Substitutions in an antibody against a Fis family transcriptional regulator

The target is a Fis family transcriptional regulator from Paraburkholderia, with this sequence: MLLPLPAATVRALSLESHTALAAVIAGHATAPVVNRLFKTLYLTWFLQQGMGELPETEAFRSAEAALMLCSRCVREGREWRLAEAGRVALCHILALNDHLLACAPAHCHAEATRRLRKLATSRALGASSDLP

The starting antibody Fv, its heavy and light chains each numbered sequentially, is: VH: EVQLQESGPSLVKPSQTLSLTCSVTGDSITRYSWSWIRKFPGNKLEYMGYIYNSEYTYYHPSLKSRISITRDTSKNQHYLQLSSVTTEDTATYYCANFGGSYWGEGTLVTVSA VL: DIVLTQSPATLSVTPGDSVSLSCRASQSIGSLLHWYQQKSHESPRLLIKYASILLSGIPSRFSGSGSGTDFTLSINSVETEDFGMYFCQQISGDLRTFGGGTKLEIK

Predicted complex (target, then binder):
């Protein structure tokens, strides 16, 4: 039984991610906004693996680096602007996420979510990760 | 780099079970989802089914009563079993990742008495 | 069931010609369509995903367009290595159905 994600759920996830990126591009990053983009980034990575896509390693690494810098600056109260390379990488990842969500069965999304939760637990405990 | 290789018999008698193995190198099979596709004489491709990294399976409805796709993580292999074969199952069988970016070389299986 | 109709069945061209291959879906599939090339005695090779995204390592003379029900694979200035079969695949439904293919052959 390969039920798809409900269309309303797909639209909401996409809107949340694109709205978060727009906020970062505009210089209005907050901790919740950056956290949303981290979740989208890692969820896209795990979802593309389960959907059998060729890994987008360079774009993922660039997007991750940009979010890590953004997160640090937000925590420290420093001004920061998203560099062009980070913007391009994040736009690419969000577009890929949109494509994947359009065809992913709900159980694929659930498995990607499970792997994201496992990653978060592993990083909290200092364990190795499934990422590049 | 991920690489795939099919193995199994090239000749199977009608009513028997066709069993094929896909051996995967370059990464763990648990990270990805995997597919079996066959190409009939006359260049028609049929997507037979797949196993997700969550272990859910999907099978083509016309094959559902006689197909099984499984995996063995300790051997880094996944398998196709097709029971009660007829001559109409003669085809080249491919394993591939679900997204279609990695394919095995394919193996011709002939079903004849 | 989603049926994909590819046309023409065979396309005979001279190297250097530019060509377009058609794939039509029986219902809207958005952009959820892949294009493959298969040369004689080789496995299928994914060229384009999601109707228009060219995979890394595929020559830029290949491009894809379309959405909904009508999709096109274009080859700008065909080279001798491009001859072979081309298949579209829908990924909207669980069946992930292939089209019947177009044979690109030398004139």
């Amino acid at each position: 039984m390969l039920l798809p994600l409900p269309a309303a759920t797909v639209r909401a996830l996409s809107l949340e991610s694109h709205t978060a990126l727009a906020a970062v591009i505009a210089g209005h990053a907050t901790a919740p906004v950056v956290n949303r983009l981290f979740k989208t980034l890692y969820l896209t990575w795990f979802l593309q693996q389960g959907m059998g896509e060729l890994p987008e390693t360079e774009a993922f690494r660039s997007a991750e680096a940009a979010l890590m810098l953004c997160s640090r600056c937000v925590r420290e109260g420093r001004e920061w602007r998203l560099a062009e390379a980070g913007r391009v990488a994040l736009c690419h990842i969000l577009a890929l996420n949109d494509h994947l969500l359009a065809c992913a069965p709900a159980h694929c999304h659930a498995e990607a979510t499970r792997r994201l939760r496992k990653l978060a637990t592993s990083r909290a405990l200092g364990a190795s990760s499934d990422l590049p | 780099e991920v690489q795939l290789q099919e193995s199994g018999p090239s000749l199977v008698k009608p009513s028997q079970t066709l069993s094929l193995t896909c051996s995967v190198t370059g990464d763990s099979i648990t990270r990805y989802s995997w597919s079996w596709i066959r190409k009939f004489p006359g260049n028609k491709l049929e997507y037979m089914g797949y196993i997700y990294n969550s272990e859910y399976t999907y099978y083509h409805p016309s094959l559902k009563s006689r197909i099984s796709i499984t995996r063995d993580t300790s051997k880094n292999q996944h398998y196709l079993q097709l029971s009660s074969v007829t001559t109409e199952d003669t085809a080249t069988y491919y394993c591939a990742n679900f997204g279609g970016s990695y394919w095995g070389e394919g193996t011709l299986v002939t079903v004849s008495a | 069931d989603i049926v994909l109709t590819q046309s023409p069945a065979t396309l005979s061209v001279t190297p250097g010609d530019s060509v377009s291959l058609s794939c039509r879906a029986s219902q809207s599939i958005g952009s959820l369509l892949h294009w493959y090339q298969q040369k004689s005695h080789e496995s299928p090779r994914l060229l384009i995903k999601y109707a228009s995204i060219l995979l890394s390592g595929i020559p830029s003379r290949f491009s894809g367009s379309g959405s909904g029900t009508d999709f096109t694979l274009s080859i700008n200035s065909v080279e001798t290595e491009d001859f072979g079969m081309y298949f579209c695949q829908q990924i909207s439904g669980d069946l992930r159905t292939f089209g019947g293919g177009t044979k690109l052959e030398i004139k």

All structures and binding effects described here are computed, not measured.

Step 1. Is heavy Arg31Asn predicted to be affinity-enhancing, affinity-reducing or affinity-neutral? Result: Strongly affinity-reducing in the model. In CDR-H1, Arg31 lies against target Asp130, forming a salt bridge and a hydrogen bond to its backbone. The variant yields no reliable complex, plausibly because short, neutral asparagine lacks both the reach and the charge. The starting design stays.

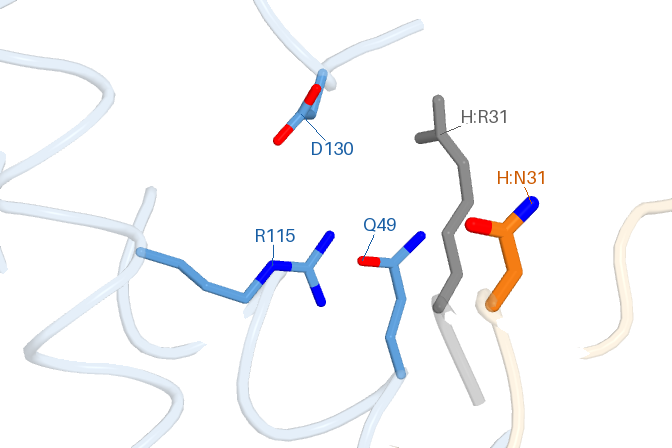
Heavy Arg31Asn near target Gln49, Arg115 and Asp130, with the old side chain gray, the new one orange and target residues blue. Each close-up shows one of several predicted models, with close polar atoms joined by dashes; some don't hold up in repeat predictions, and the text doesn't count them.

Step 2. Suppose heavy Ser33Leu/light Lys49His were introduced. What would happen to predicted binding? Result: It would probably weaken sharply. Heavy Ser33 hydrogen-bonds to the backbone of target Gly50, and light Lys49, a framework residue, forms salt bridges with target Glu53 and Glu56. Leucine has no hydroxyl and histidine is mostly uncharged, so either could contribute to the lack of a dependable pose. Neither is kept.

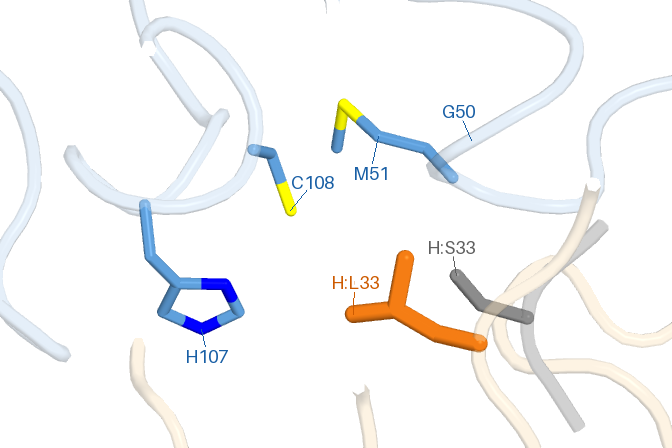
Heavy Ser33Leu with target Gly50, Met51, His107 and Cys108.

Step 3. Is the heavy Tyr52Glu/Asn97Gln variant predicted to bind more strongly than the starting design? Result: No, far more weakly. Tyr52 in CDR-H2 rests against target Leu2, Pro105, His107 and Cys108, while Asn97 in CDR-H3 hydrogen-bonds to the backbone of target Gly52. The variant cannot be placed with confidence. Glutamate may suit that largely nonpolar patch poorly, or glutamine may be too long. Both are dropped.

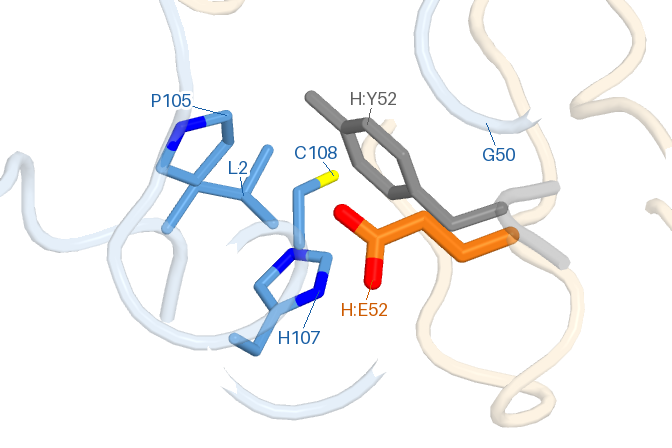
Heavy Tyr52Glu, laid onto the earlier pose, with target Leu2, Pro105, His107 and Cys108.

Step 4. Should heavy Tyr58Asn/Asn97Ser be prioritized when choosing binders to make? Result: Yes, predicted binding rises. Heavy Asn58 only grazes target Leu2, where tyrosine packed. Heavy Ser97 keeps the hydrogen bond to the backbone of target Gly52 and also nestles against it, perhaps because a smaller side chain lets the loop approach. Heavy Tyr32 gains contact with Gly52 too, and heavy Ser33 pairs backbones with target Gly50. Meanwhile heavy Thr30 loses its hydrogen bond to target Arg115, and heavy Arg31 gives up its packing and hydrogen bond with target Asp130 and lies near the like-charged Arg115. The pair becomes the best design so far, though this step cannot divide the credit.

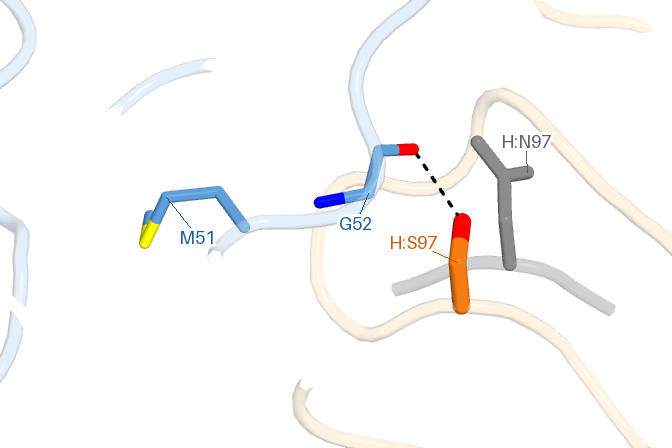
Heavy Asn97Ser with target Met51 and Gly52.

Step 5. Is the heavy Ser97Asn variant predicted to bind less well than the best design so far? Result: Yes, much less well. Restoring asparagine while keeping heavy Asn58 leaves no convincing complex. Both side chains can hydrogen-bond to target Gly52, so the advantage of serine in this background probably lies in its compact fit. Ser97 stays.

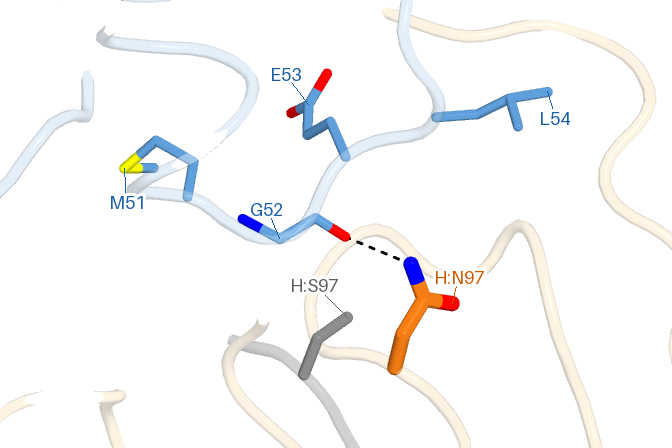
Heavy Ser97Asn with target Met51, Gly52, Glu53 and Leu54.

Step 6. Hypothetically, would light Lys49Ser make binding worse or better? Result: Far worse, by prediction. Lysine bridges target Glu53 and Glu56, whereas serine is short and neutral, and the model finds no reliable pose for it. This acidic loop appears to need a positive partner, which may also help explain step 2. Lys49 stays.

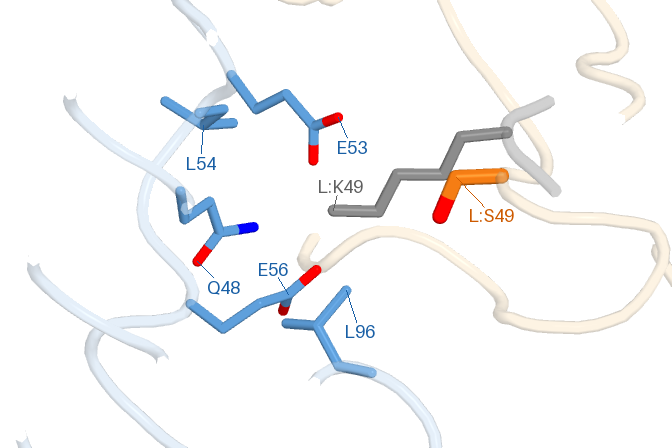
Light Lys49Ser with target Glu53, Leu54, Glu56 and Leu96.

Step 7. How would you categorise the predicted effect of heavy Phe98Trp on affinity? Result: Strongly affinity-reducing. In CDR-H3, tryptophan packs against target Met51 and Pro105, just as phenylalanine does. Elsewhere, heavy Ser33 loses its backbone pairing with target Gly50, heavy Tyr50 loses a hydrogen bond to target His107, and heavy Tyr52 shifts from target Glu111 to Cys108. Heavy Tyr56 gains a hydrogen bond to the backbone of target Met1. The larger ring may unsettle its neighbours, although the contacts do not fully explain so large a drop. Phe98 stays.

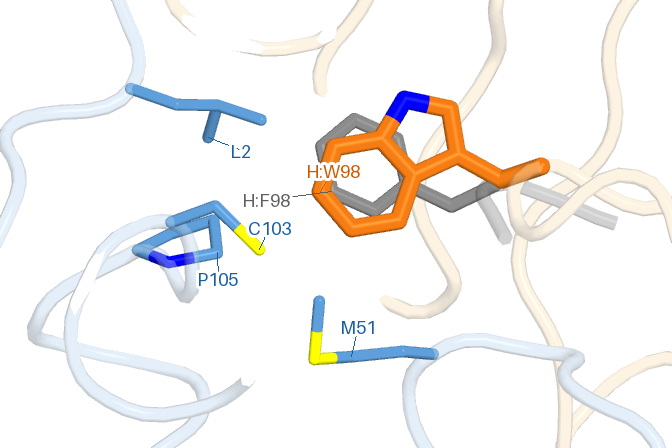
Heavy Phe98Trp with target Leu2, Met51, Cys103 and Pro105.

Step 8. Suppose light Ser31Gln were introduced. How would predicted binding respond? Result: It would likely improve. Serine in CDR-L1 scarcely reaches His99 on a target helix, while glutamine packs against it. The longer side chain seems to close a gap while remaining polar enough for the interface edge. Gln31 joins the best design so far.

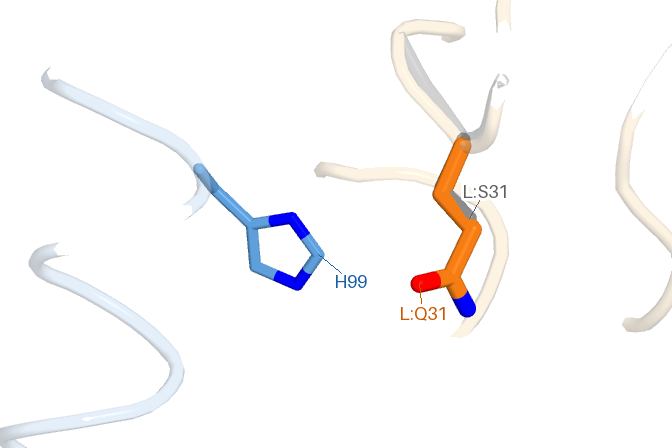
Light Ser31Gln with target His99.

Step 9. Is heavy Arg31Gln/light Ile53Tyr expected to give a stronger binder than the best design so far? Result: No, a much weaker one. Heavy Arg31 sits near target Arg115, and light Ile53 in CDR-L2 brushes target Glu56, His92 and His99. Removing a like charge might seem helpful, yet no trustworthy pose emerges. The arginine may be needed, as step 1 suggests, or tyrosine may crowd its site. Neither substitution is kept.

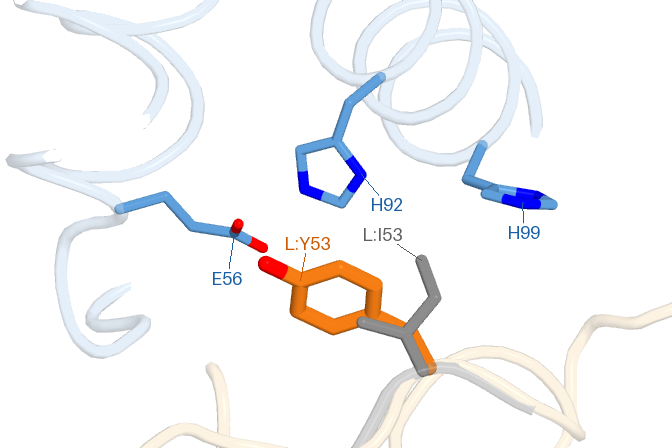
Light Ile53Tyr, laid onto the earlier pose, with target Glu56, His92 and His99.

Step 10. Does heavy Tyr32Val deserve priority among binders to make? Result: No, predicted binding falls steeply. Tyr32 in CDR-H1 lies against target Gln49 and Gly52, and with valine the complex cannot be modelled reliably. A short, branched side chain probably cannot cover this stretch as a flat ring does. Tyr32 stays.

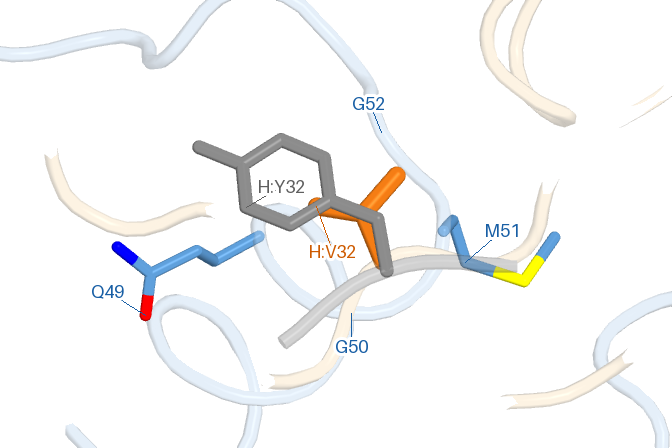
Heavy Tyr32Val, laid onto the earlier pose, with target Gln49, Gly50, Met51 and Gly52.

Step 11. In the model, does heavy Phe98Ile/Gly99Asp bind less well than the best design so far? Result: Yes, far less well. Heavy Phe98 contacts target Met51 and Pro105, and heavy Gly99 pairs its backbone with that of Met51. The variant has no dependable pose. Isoleucine may fill the ring's space badly, or aspartate may obstruct the backbone approach and repel nearby target Glu53. Both are discarded.

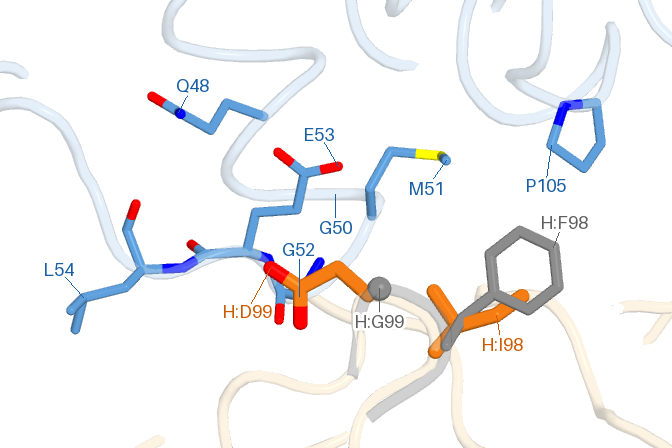
Heavy Phe98Ile/Gly99Asp, laid onto the earlier pose, with target Gly50, Met51, Gly52, Glu53 and Pro105.

Step 12. Would light Tyr50Gln make the antibody worse or better at binding? Result: Much worse, according to the prediction. Tyr50 in CDR-L2 hydrogen-bonds to target Glu53 and packs against Glu53, Leu96, His99 and Cys103. Glutamine can form hydrogen bonds but lacks the broad ring, which may be why no credible complex appears. Tyr50 stays.

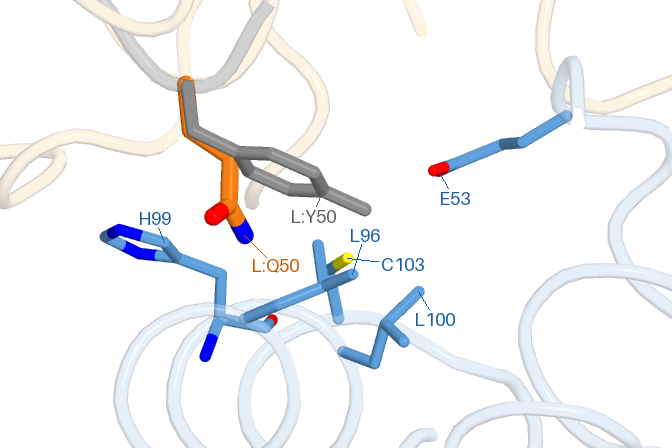
Light Tyr50Gln, laid onto the earlier pose, with target Glu53, Leu96, His99 and Cys103.

Step 13. Does the model class heavy Thr57Val/Tyr102Glu as enhancing, reducing or neutral for affinity? Result: Strongly affinity-reducing. Heavy Thr57 makes only glancing contact with target Leu2, while heavy Tyr102 in CDR-H3 covers target Gly52 and Leu54. The variant's placement is uncertain. Trading a ring for a negative charge beside an acidic loop is the likelier cause, but neither substitution is tested alone. Both are dropped.

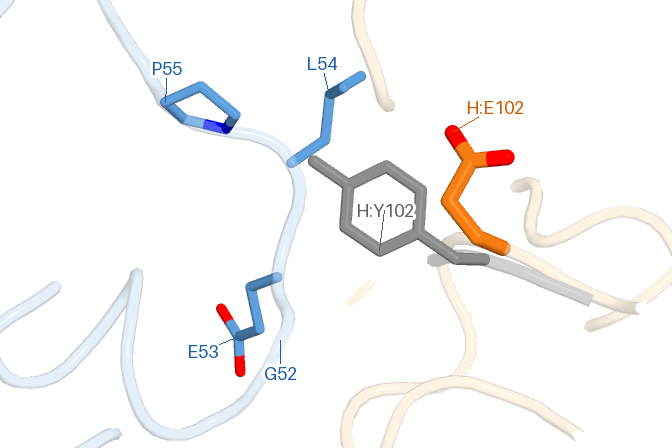
Heavy Tyr102Glu, laid onto the earlier pose, with target Gly52, Glu53, Leu54 and Pro55.

Step 14. Suppose light Leu32Phe were introduced. What is expected of binding? Result: It would probably weaken greatly. Leu32 in CDR-L1 fits against Ala102 and Cys103 on the target helix. Phenylalanine is also hydrophobic but gives no reliable pose, suggesting that the site has little room for a larger, rigid ring. Leu32 stays.

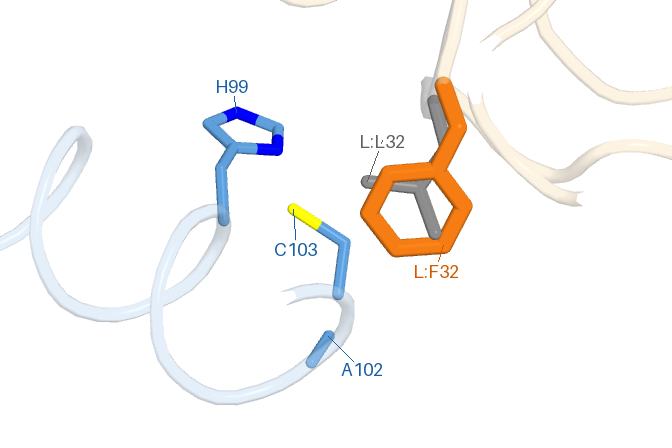
Light Leu32Phe with target His99, Ala102 and Cys103.

Step 15. Is the heavy Ser33Tyr variant a stronger binder than the best design so far? Result: Yes, it is predicted to be stronger. Tyrosine preserves the backbone pairing with target Gly50 and extends to pack against target Pro105, His107 and Cys108. It also hydrogen-bonds to His107 and to the backbone of Cys108. A ring with a polar tip appears to suit this patch, outweighing the hydrogen bond that heavy Tyr50 loses with His107. Tyr33 is carried forward.

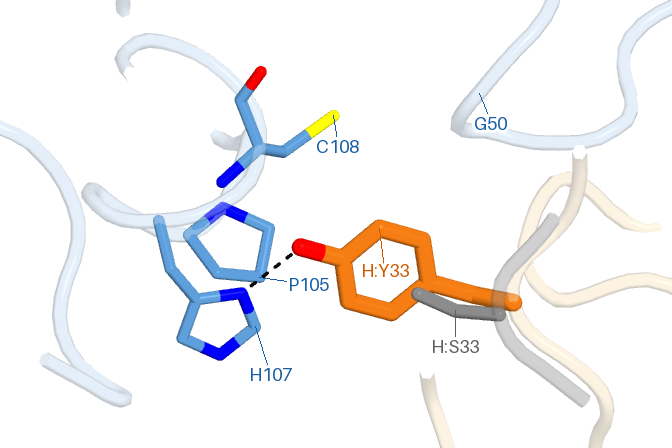
Heavy Ser33Tyr with target Gly50, Pro105, His107 and Cys108.

Step 16. Should light Tyr50His/Ile53Ser be prioritized? Result: No, predicted binding falls sharply. Light His50 packs against and hydrogen-bonds to target His99, but loses tyrosine's contacts with target Glu53, Leu96 and Cys103. Light Ser53 grazes only His99, and light Gln31 exchanges its packing there for a hydrogen bond. Reduced coverage at position 50 would agree with step 12, although Ser53 may contribute. Neither is kept.

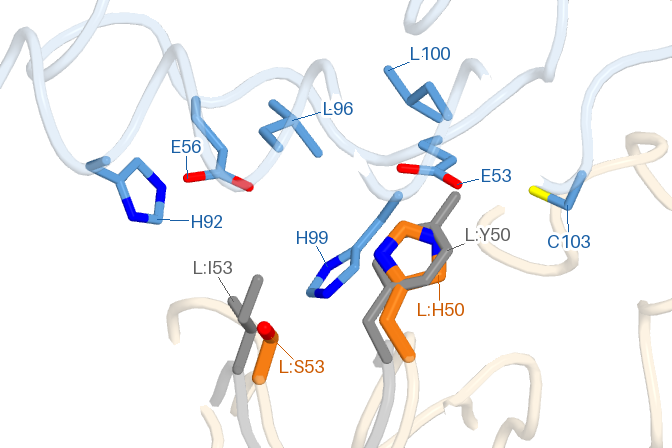
Light Tyr50His/Ile53Ser with target Glu53, Glu56, His92, Leu96, His99 and Cys103.

The best design overall comes from step 15 and carries heavy Ser33Tyr/Tyr58Asn/Asn97Ser and light Ser31Gln. Its interface is modelled with confidence, and it is predicted to bind far better than the start.

Its sequence is: VH: EVQLQESGPSLVKPSQTLSLTCSVTGDSITRYYWSWIRKFPGNKLEYMGYIYNSEYTNYHPSLKSRISITRDTSKNQHYLQLSSVTTEDTATYYCASFGGSYWGEGTLVTVSA VL: DIVLTQSPATLSVTPGDSVSLSCRASQSIGQLLHWYQQKSHESPRLLIKYASILLSGIPSRFSGSGSGTDFTLSINSVETEDFGMYFCQQISGDLRTFGGGTKLEIK

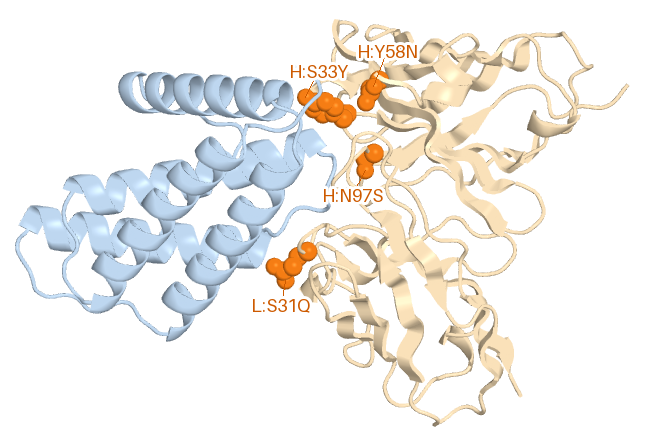
The whole final complex, with the target pale blue, the binder pale orange and side chains that differ from the start as orange spheres.

The predictions favor a close fit along the target stretch from Gln49 to Leu54. Heavy Tyr33 and Gly99 pair with its backbone, compact heavy Ser97 hydrogen-bonds to it, and heavy Tyr32, Phe98 and Tyr102 supply aromatic packing. Heavy position 33 also rewards a ring with a hydroxyl that reaches target Pro105, His107 and Cys108.

Along the target helix from Leu96 to Cys103, the models favor tyrosine at light 50, a longer polar side chain such as glutamine at light 31, and leucine at light 32. They also favor positive charge at light Lys49, facing target Glu53 and Glu56, and at heavy Arg31, facing target Asp130.

The predictions argue against removing those charges, replacing heavy Tyr32 or light Tyr50 with smaller residues, and enlarging heavy Ser97, heavy Phe98 or light Leu32. Acidic residues at heavy 52, 99 and 102 also look unfavorable, though each appears only alongside another substitution.